# Reading a nanobody's interface with an S4 domain protein

The target is an RNA-binding S4 domain-containing protein from Bacteroidota.

Target sequence: MEFQLNGQEYIQLNDLLKVLSLVGTGGEAKIRILEGEVFLNGEVCQVIRKKLREGDVVQLGEMEILISA

The binder is a 121-residue nanobody.

Starting sequence: QGQLVESGGGLVQPGGSLRLSCADAGDSSNLLLMAWYRQAPGKERELVARIFRLGIINYADFVKGRFTISRDNAKSTLYLQMNSLKPEDTAMYYCARVDRDRRIRGPIEYWGQGTRVTVSA

Computed backbone of the complex, before any changes:
Amino acid sequence: MEFQLNGQEYIQLNDLLKVLSLVGTGGEAKIRILEGEVFLNGEVCQVIRKKLREGDVVQLGEMEILISA
Amino acid sequence: QGQLVESGGGLVQPGGSLRLSCADAGDSSNLLLMAWYRQAPGKERELVARIFRLGIINYADFVKGRFTISRDNAKSTLYLQMNSLKPEDTAMYYCARVDRDRRIRGPIEYWGQGTRVTVSA
Repeated sequence: MEFQLNGQEYIQLNDLLKVLSLVGTGGEAKIRILEGEVFLNGEVCQVIRKKLREGDVVQLGEMEILISA
Repeated sequence: QGQLVESGGGLVQPGGSLRLSCADAGDSSNLLLMAWYRQAPGKERELVARIFRLGIINYADFVKGRFTISRDNAKSTLYLQMNSLKPEDTAMYYCARVDRDRRIRGPIEYWGQGTRVTVSA
């Protein structure tokens, strides 16, 4: 799966999860991030508003998301 | 557990090609990514390329289309096709595997012993 920034410099991790409907609410996004369920470039990411830029890869469950320009 | 064995290194002239292989005996159910790293004498280990579980690929900027990472799931083998080799590509090349460790809620890394690549006239 690919998320295009479309001219934006970045997207925050919590917003990405909501926009792609991987969570139902921002509260759910926060909980899953803080519980260590999200990996960024192969490392656990627990920063809720982590800025994601072109080339970043997010993994959650069976989902794998490339951030593209 | 997570035994990685590299092969395919050697001595090659500038402009030549090599294909590195990494035999991976690990179970893929917790796989996050596999990668090639390299370390030249006196330098820090650096990422060359990585391939994520579902096939997303990142290359380091210095690769510039010269190398291709791939994984053969049937053979459980990671490859690095290296073309247009330059003397600055001389290094020890390491295979790495990153798995999700559900017990610690974090990643666990496995590394091979490396295979040497020498590019010289």

The site spans target strands carrying V57, Q59, E64 and L66, loops carrying F39, N41 and E62, and the helical residue E35. Numbering is sequential along each chain and follows no antibody scheme.

All structures and binding effects here are computed, not measured. Each variant is made from the best design so far, the incumbent, and compared with it.

## CDR2 beside target E62 and E64

Q: Binder L54 rests against target E64 and makes a backbone hydrogen bond to it. True or false: L54->I is predicted to bind less tightly than the incumbent.

A: True, far less tightly. The variant cannot be placed reliably. Isoleucine branches next to the backbone and may strain the loop.

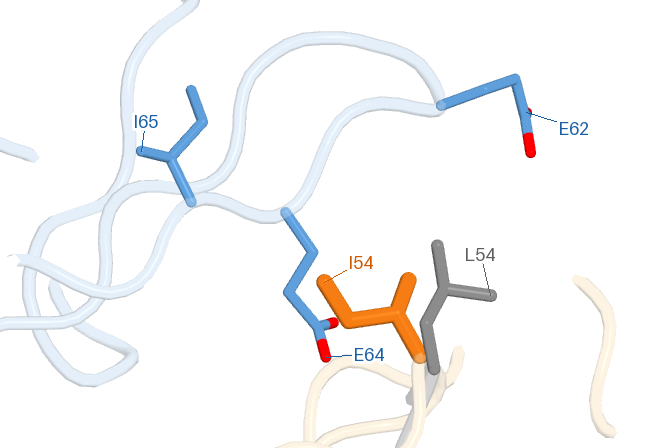
L54->I overlaid on the incumbent's pose, with the old side chain gray, the new orange, and target E62, E64 and I65 blue. In every panel, a dashed line is a polar contact in that particular model; the text counts only contacts that most of the models share.

Q: L54->T puts a small polar residue at the same contact with target E64. Is the predicted binder stronger or weaker?

A: Much weaker, with no dependable pose. Threonine shares isoleucine's branching, suggesting that leucine's shape matters.

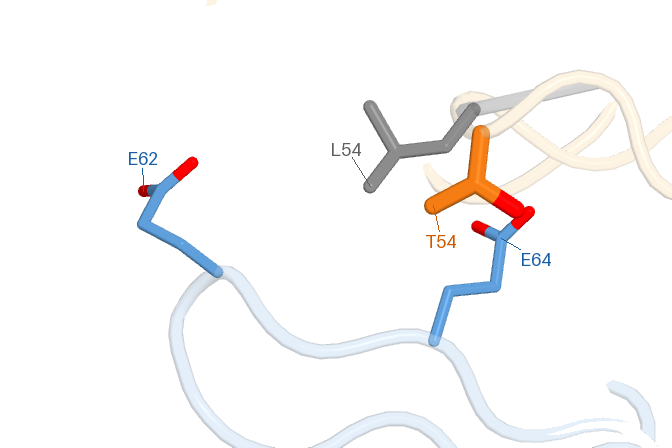
L54->T overlaid on the incumbent's pose near target E62 and E64.

Q: Binder R53 forms a salt bridge with target E62 and a backbone hydrogen bond to target E64. What consequence does R53->L have?

A: Predicted binding is essentially unchanged, and the incumbent stays. The backbone bond survives, while the salt bridge and binder R50's hydrogen bond to target N41 disappear. Neither seems essential.

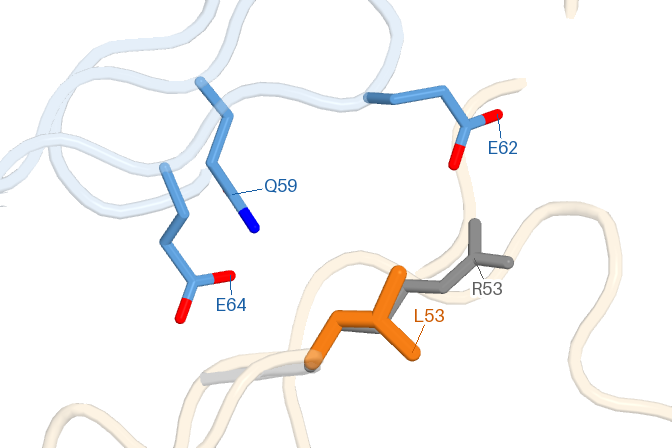
R53->L near target Q59, E62 and E64.

## The loops between target F39 and E64

Q: Binder L54 meets target E64, and P107 in CDR3 lies against target F39. With L54->D and P107->A, would the binder hold more firmly?

A: No, far less firmly in the prediction, and its placement is uncertain. Aspartate may repel target E64, but neither edit is tested alone.

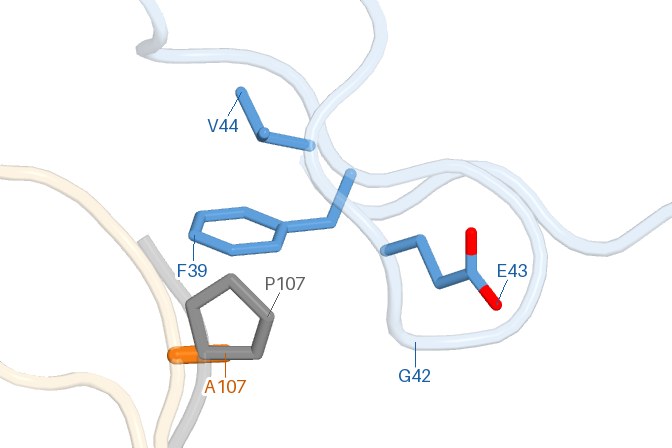
P107->A overlaid on the incumbent's pose near target F39, G42, E43 and V44.

Q: Binder L32, in CDR1, nestles against target F39 and Q59, with a backbone hydrogen bond to the latter. True or false: L32->Y loosens predicted binding.

A: True, by a large margin. No trustworthy pose emerges, perhaps because the ring is too bulky for this space.

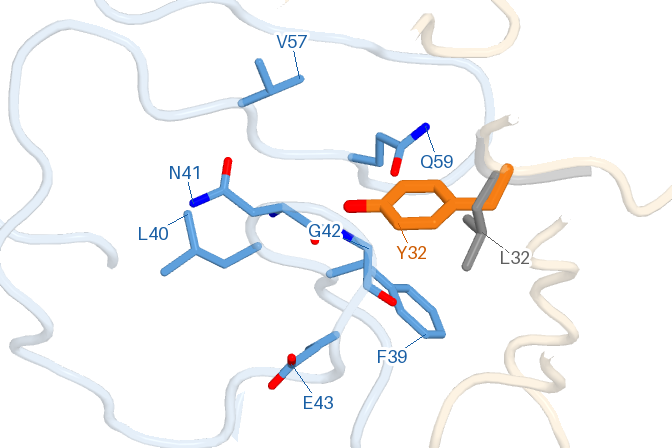
L32->Y overlaid on the incumbent's pose near target F39, N41, V57 and Q59.

Q: Binder F52, in CDR2, covers target N41, V57 and E64. Does F52->M make a stronger binder or a weaker one?

A: A far weaker one, as modelled, with unresolved contacts. Flexible methionine probably cannot replace the ring's broad, flat surface.

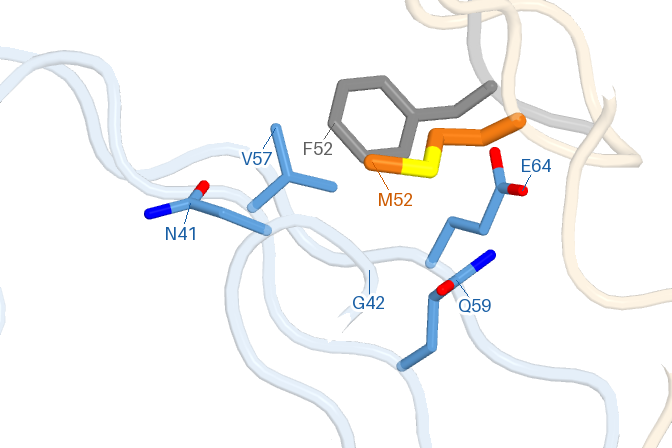
F52->M near target N41, V57, Q59 and E64.

Q: R53->K keeps the positive charge where the binder pairs with target E62. What does it do to binding?

A: Little is predicted to change, so R53 stays. Lysine loses the salt bridge but keeps the backbone bond to target E64. As with leucine, the backbone appears to matter more than the side chain.

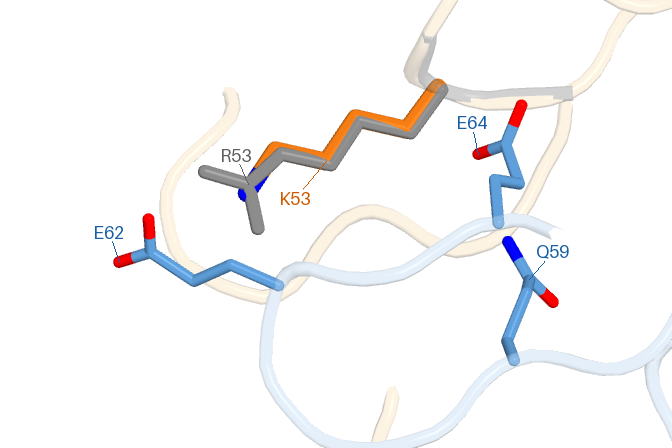
R53->K near target Q59, E62 and E64.

Q: Binder G55 also bonds to target E64 through its backbone. Would G55->A give a firmer hold?

A: No, the computed hold is far weaker and the pose unreliable. The loop may need backbone angles that glycine adopts easily, or lack room for a methyl group.

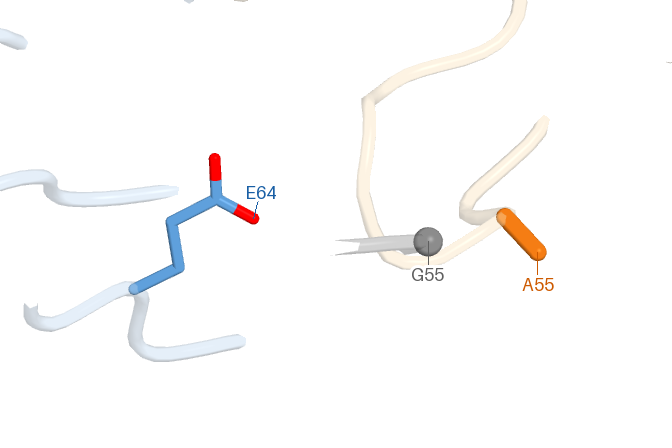
Binder G55->A beside target E64.

## CDR3 and the rim of CDR2

Q: Binder P107 touches target F39, while its neighbor I108 has no lasting target contact. True or false: P107->Y with I108->K is expected to bind less tightly.

A: True, much less tightly, with no credible placement. Tyrosine may crowd target F39, although the added charge could also contribute.

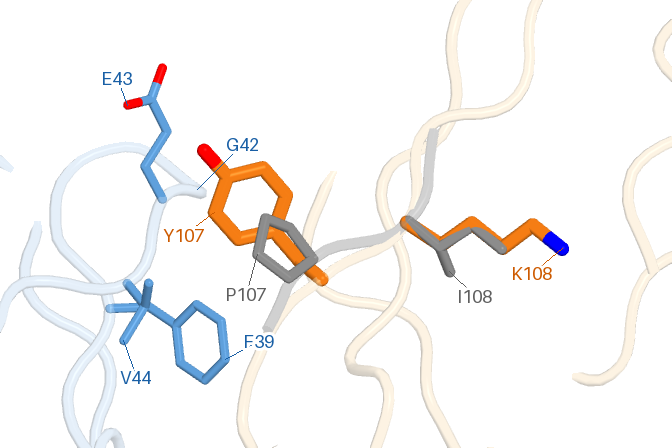
P107->Y and I108->K overlaid on the incumbent's pose near target F39, G42, E43 and V44.

Q: Binder N58, in CDR2, only grazes target N41, G55 and V57. Is N58->H, together with I108->T off the interface, a stronger binder or a weaker one?

A: A stronger one by prediction, and both edits enter the incumbent. Binder H58 hydrogen-bonds to the backbone of target G55, while T108 makes no steady contact. Binder R50 loses its bond and packing with target N41, and binder F52 leaves target E64. The new bond plausibly helps, but the edits are not separated.

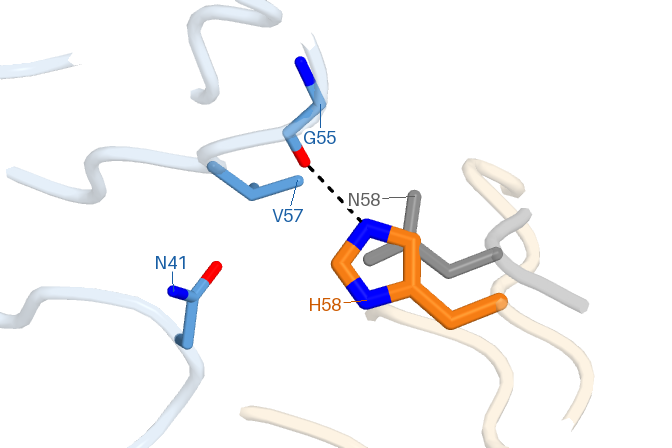
N58->H near target N41, G55 and V57.

Q: Binder P107 now lies against target F39 and V44. What follows from P107->T?

A: Predicted binding strengthens, and the edit is kept. T107 touches only target F39, but the binder gains F52 packing and an I56 backbone bond, both at target E64. Replacing rigid proline may let the loops settle better.

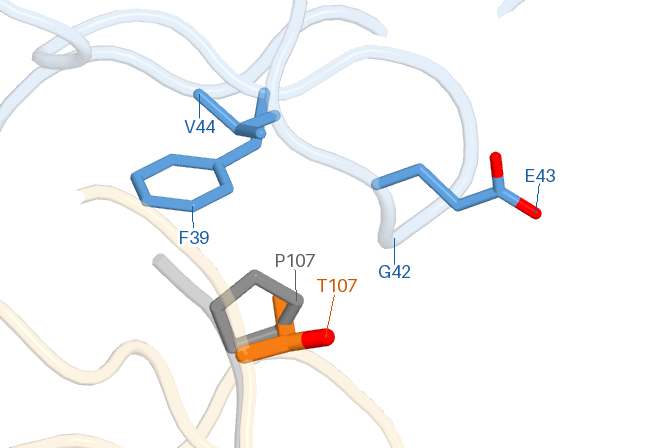
P107->T near target F39, G42, E43 and V44.

## Across the target's strands, loops and helix

Q: Binder L32 contacts target F39 and Q59, and binder L54 contacts target E64. Would L32->T with L54->K tighten the grip?

A: No, the modelled grip is far looser and no pose is convincing. Losing either leucine's shape could be responsible, even though lysine might attract the nearby glutamates.

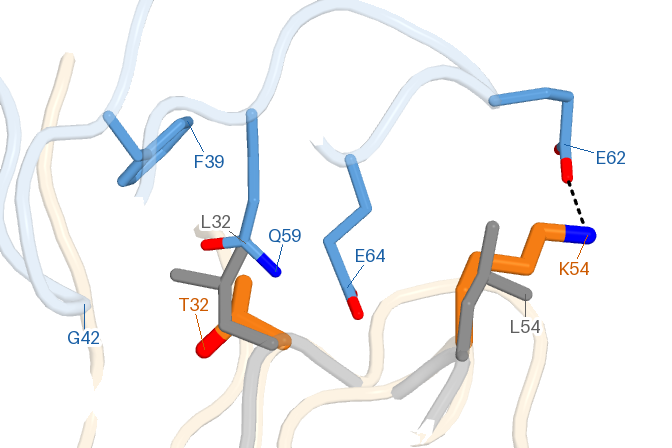
L32->T and L54->K near target F39, Q59, E62 and E64.

Q: Binder R50 now just brushes target N41, while R105 in CDR3 lies along target E35 in a salt bridge. True or false: R50->E with R105->K lowers predicted affinity.

A: True, sharply, leaving the contacts uncertain. Glutamate may suit this acidic site poorly, or lysine may pair less well with target E35.

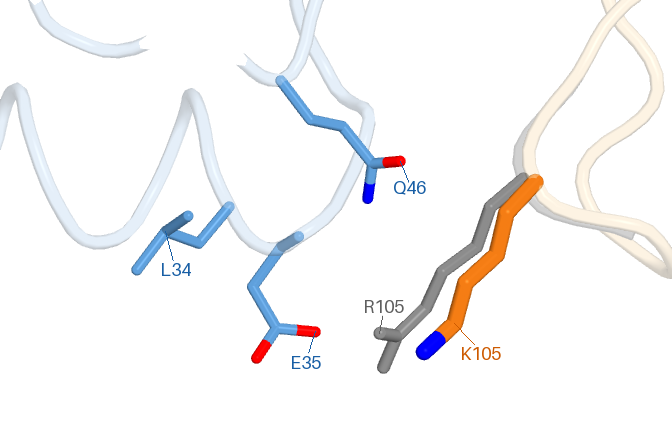
R105->K overlaid on the incumbent's pose near target L34, E35 and Q46.

Q: Binder H58 bonds to the backbone of target G55, and R102 in CDR3 has no steady partner. Does H58->Q with R102->Y give a stronger binder or a weaker one?

A: A stronger one, as computed, and it becomes the incumbent. Binder Q58 keeps the bond, and Y102 settles against target F39. Binder L32 adds contact with target G42, while binder I56 loses its backbone bond to target E64. Aromatic packing is a plausible cause, though glutamine may contribute.

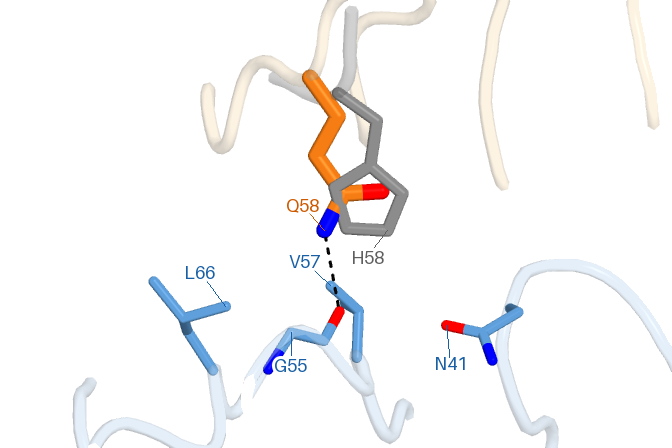
H58->Q near target N41, G55, V57 and L66.

## Around target F39 and N41

Q: Binder R50, in CDR2, still only skims target N41. What effect does R50->N have?

A: Predicted binding weakens. Binder N50 has no stable target contact, although binder Q58 gains a hydrogen bond to target N41. These contacts do not explain the loss.

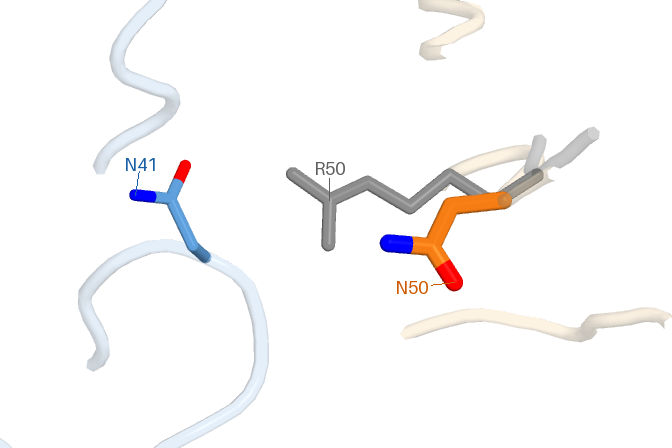
R50->N beside target N41.

Q: R50->Y and T107->F put rings where the binder grazes target N41 and leans on target F39. Would it hold more firmly?

A: No, it is expected to hold far less firmly, and its position is unsettled. Crowding at binder position 107 would fit the earlier tyrosine variant, but losing R50 may also matter.

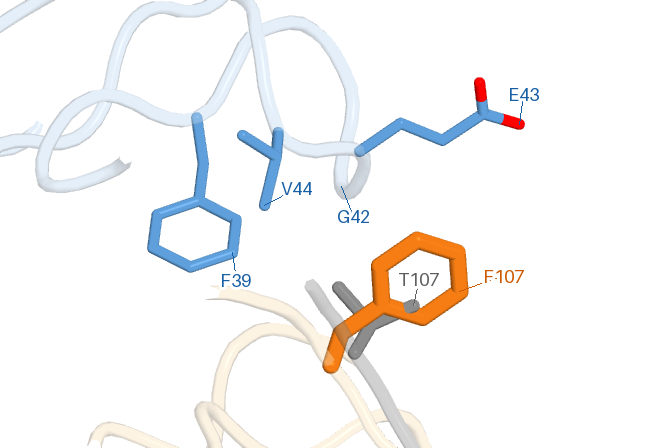
T107->F overlaid on the incumbent's pose near target F39, G42, E43 and V44.

Q: Binder L32 fits against target F39, G42 and Q59. True or false: its isomer, introduced by L32->I, gives looser predicted binding.

A: True. I32 retains the backbone bond to target Q59 but packs only against target F39 and G42. Binder Y102 leaves target F39, and binder R100 loses a hydrogen bond to the backbone of target G61. As the other replacements also suggest, leucine's shape seems to suit this spot.

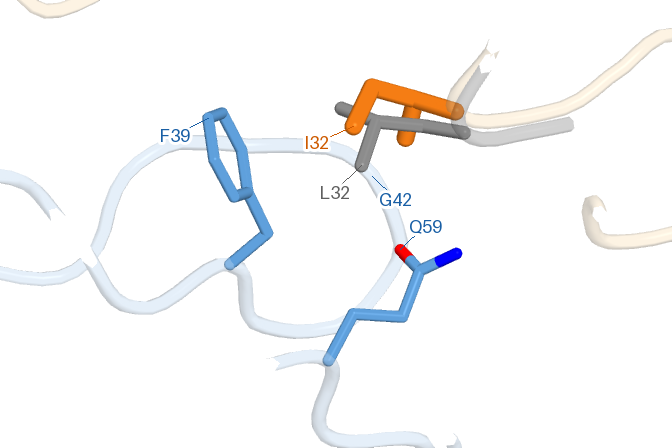
L32->I near target F39, G42 and Q59.

## The whole interface

The best design carries N58->Q, R102->Y, P107->T and I108->T, and is predicted to bind far better than the starting nanobody.

Final sequence: QGQLVESGGGLVQPGGSLRLSCADAGDSSNLLLMAWYRQAPGKERELVARIFRLGIIQYADFVKGRFTISRDNAKSTLYLQMNSLKPEDTAMYYCARVDRDYRIRGTTEYWGQGTRVTVSA

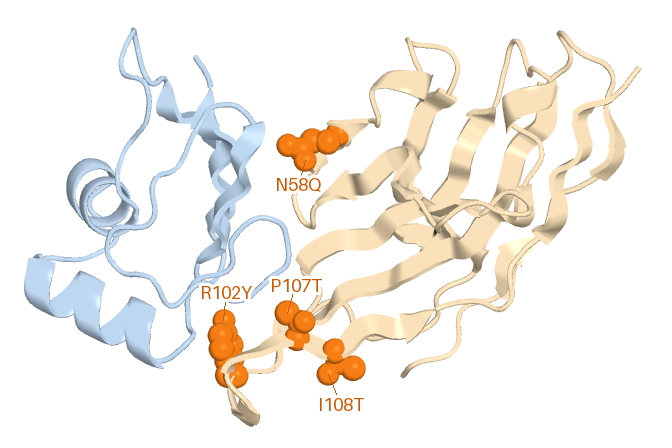
The final complex, with the target pale blue, the binder pale orange and changed side chains as orange spheres.

The predictions favor a binder whose residues 53 to 55 meet target E64 through backbone hydrogen bonds, with leucine at 54 and glycine at 55. Position 53 tolerates leucine or lysine. Alongside, aromatic F52 and aliphatic I56 cover target V57, and glutamine or histidine at binder position 58 reaches the backbone of target G55.

Around target F39, the favored binder has leucine at 32, arginine at 100, tyrosine at 102 and a small threonine at 107. It also keeps R50, despite its light contact, and R105 opposite target E35. Positions 56 and 100 are untested, and 58, 102 and 105 change only in paired edits.

The predictions argue against side chains branched next to the backbone at binder positions 32 and 54, a large ring at 32 and probably at 107, and replacing the binder's R50, F52 or G55.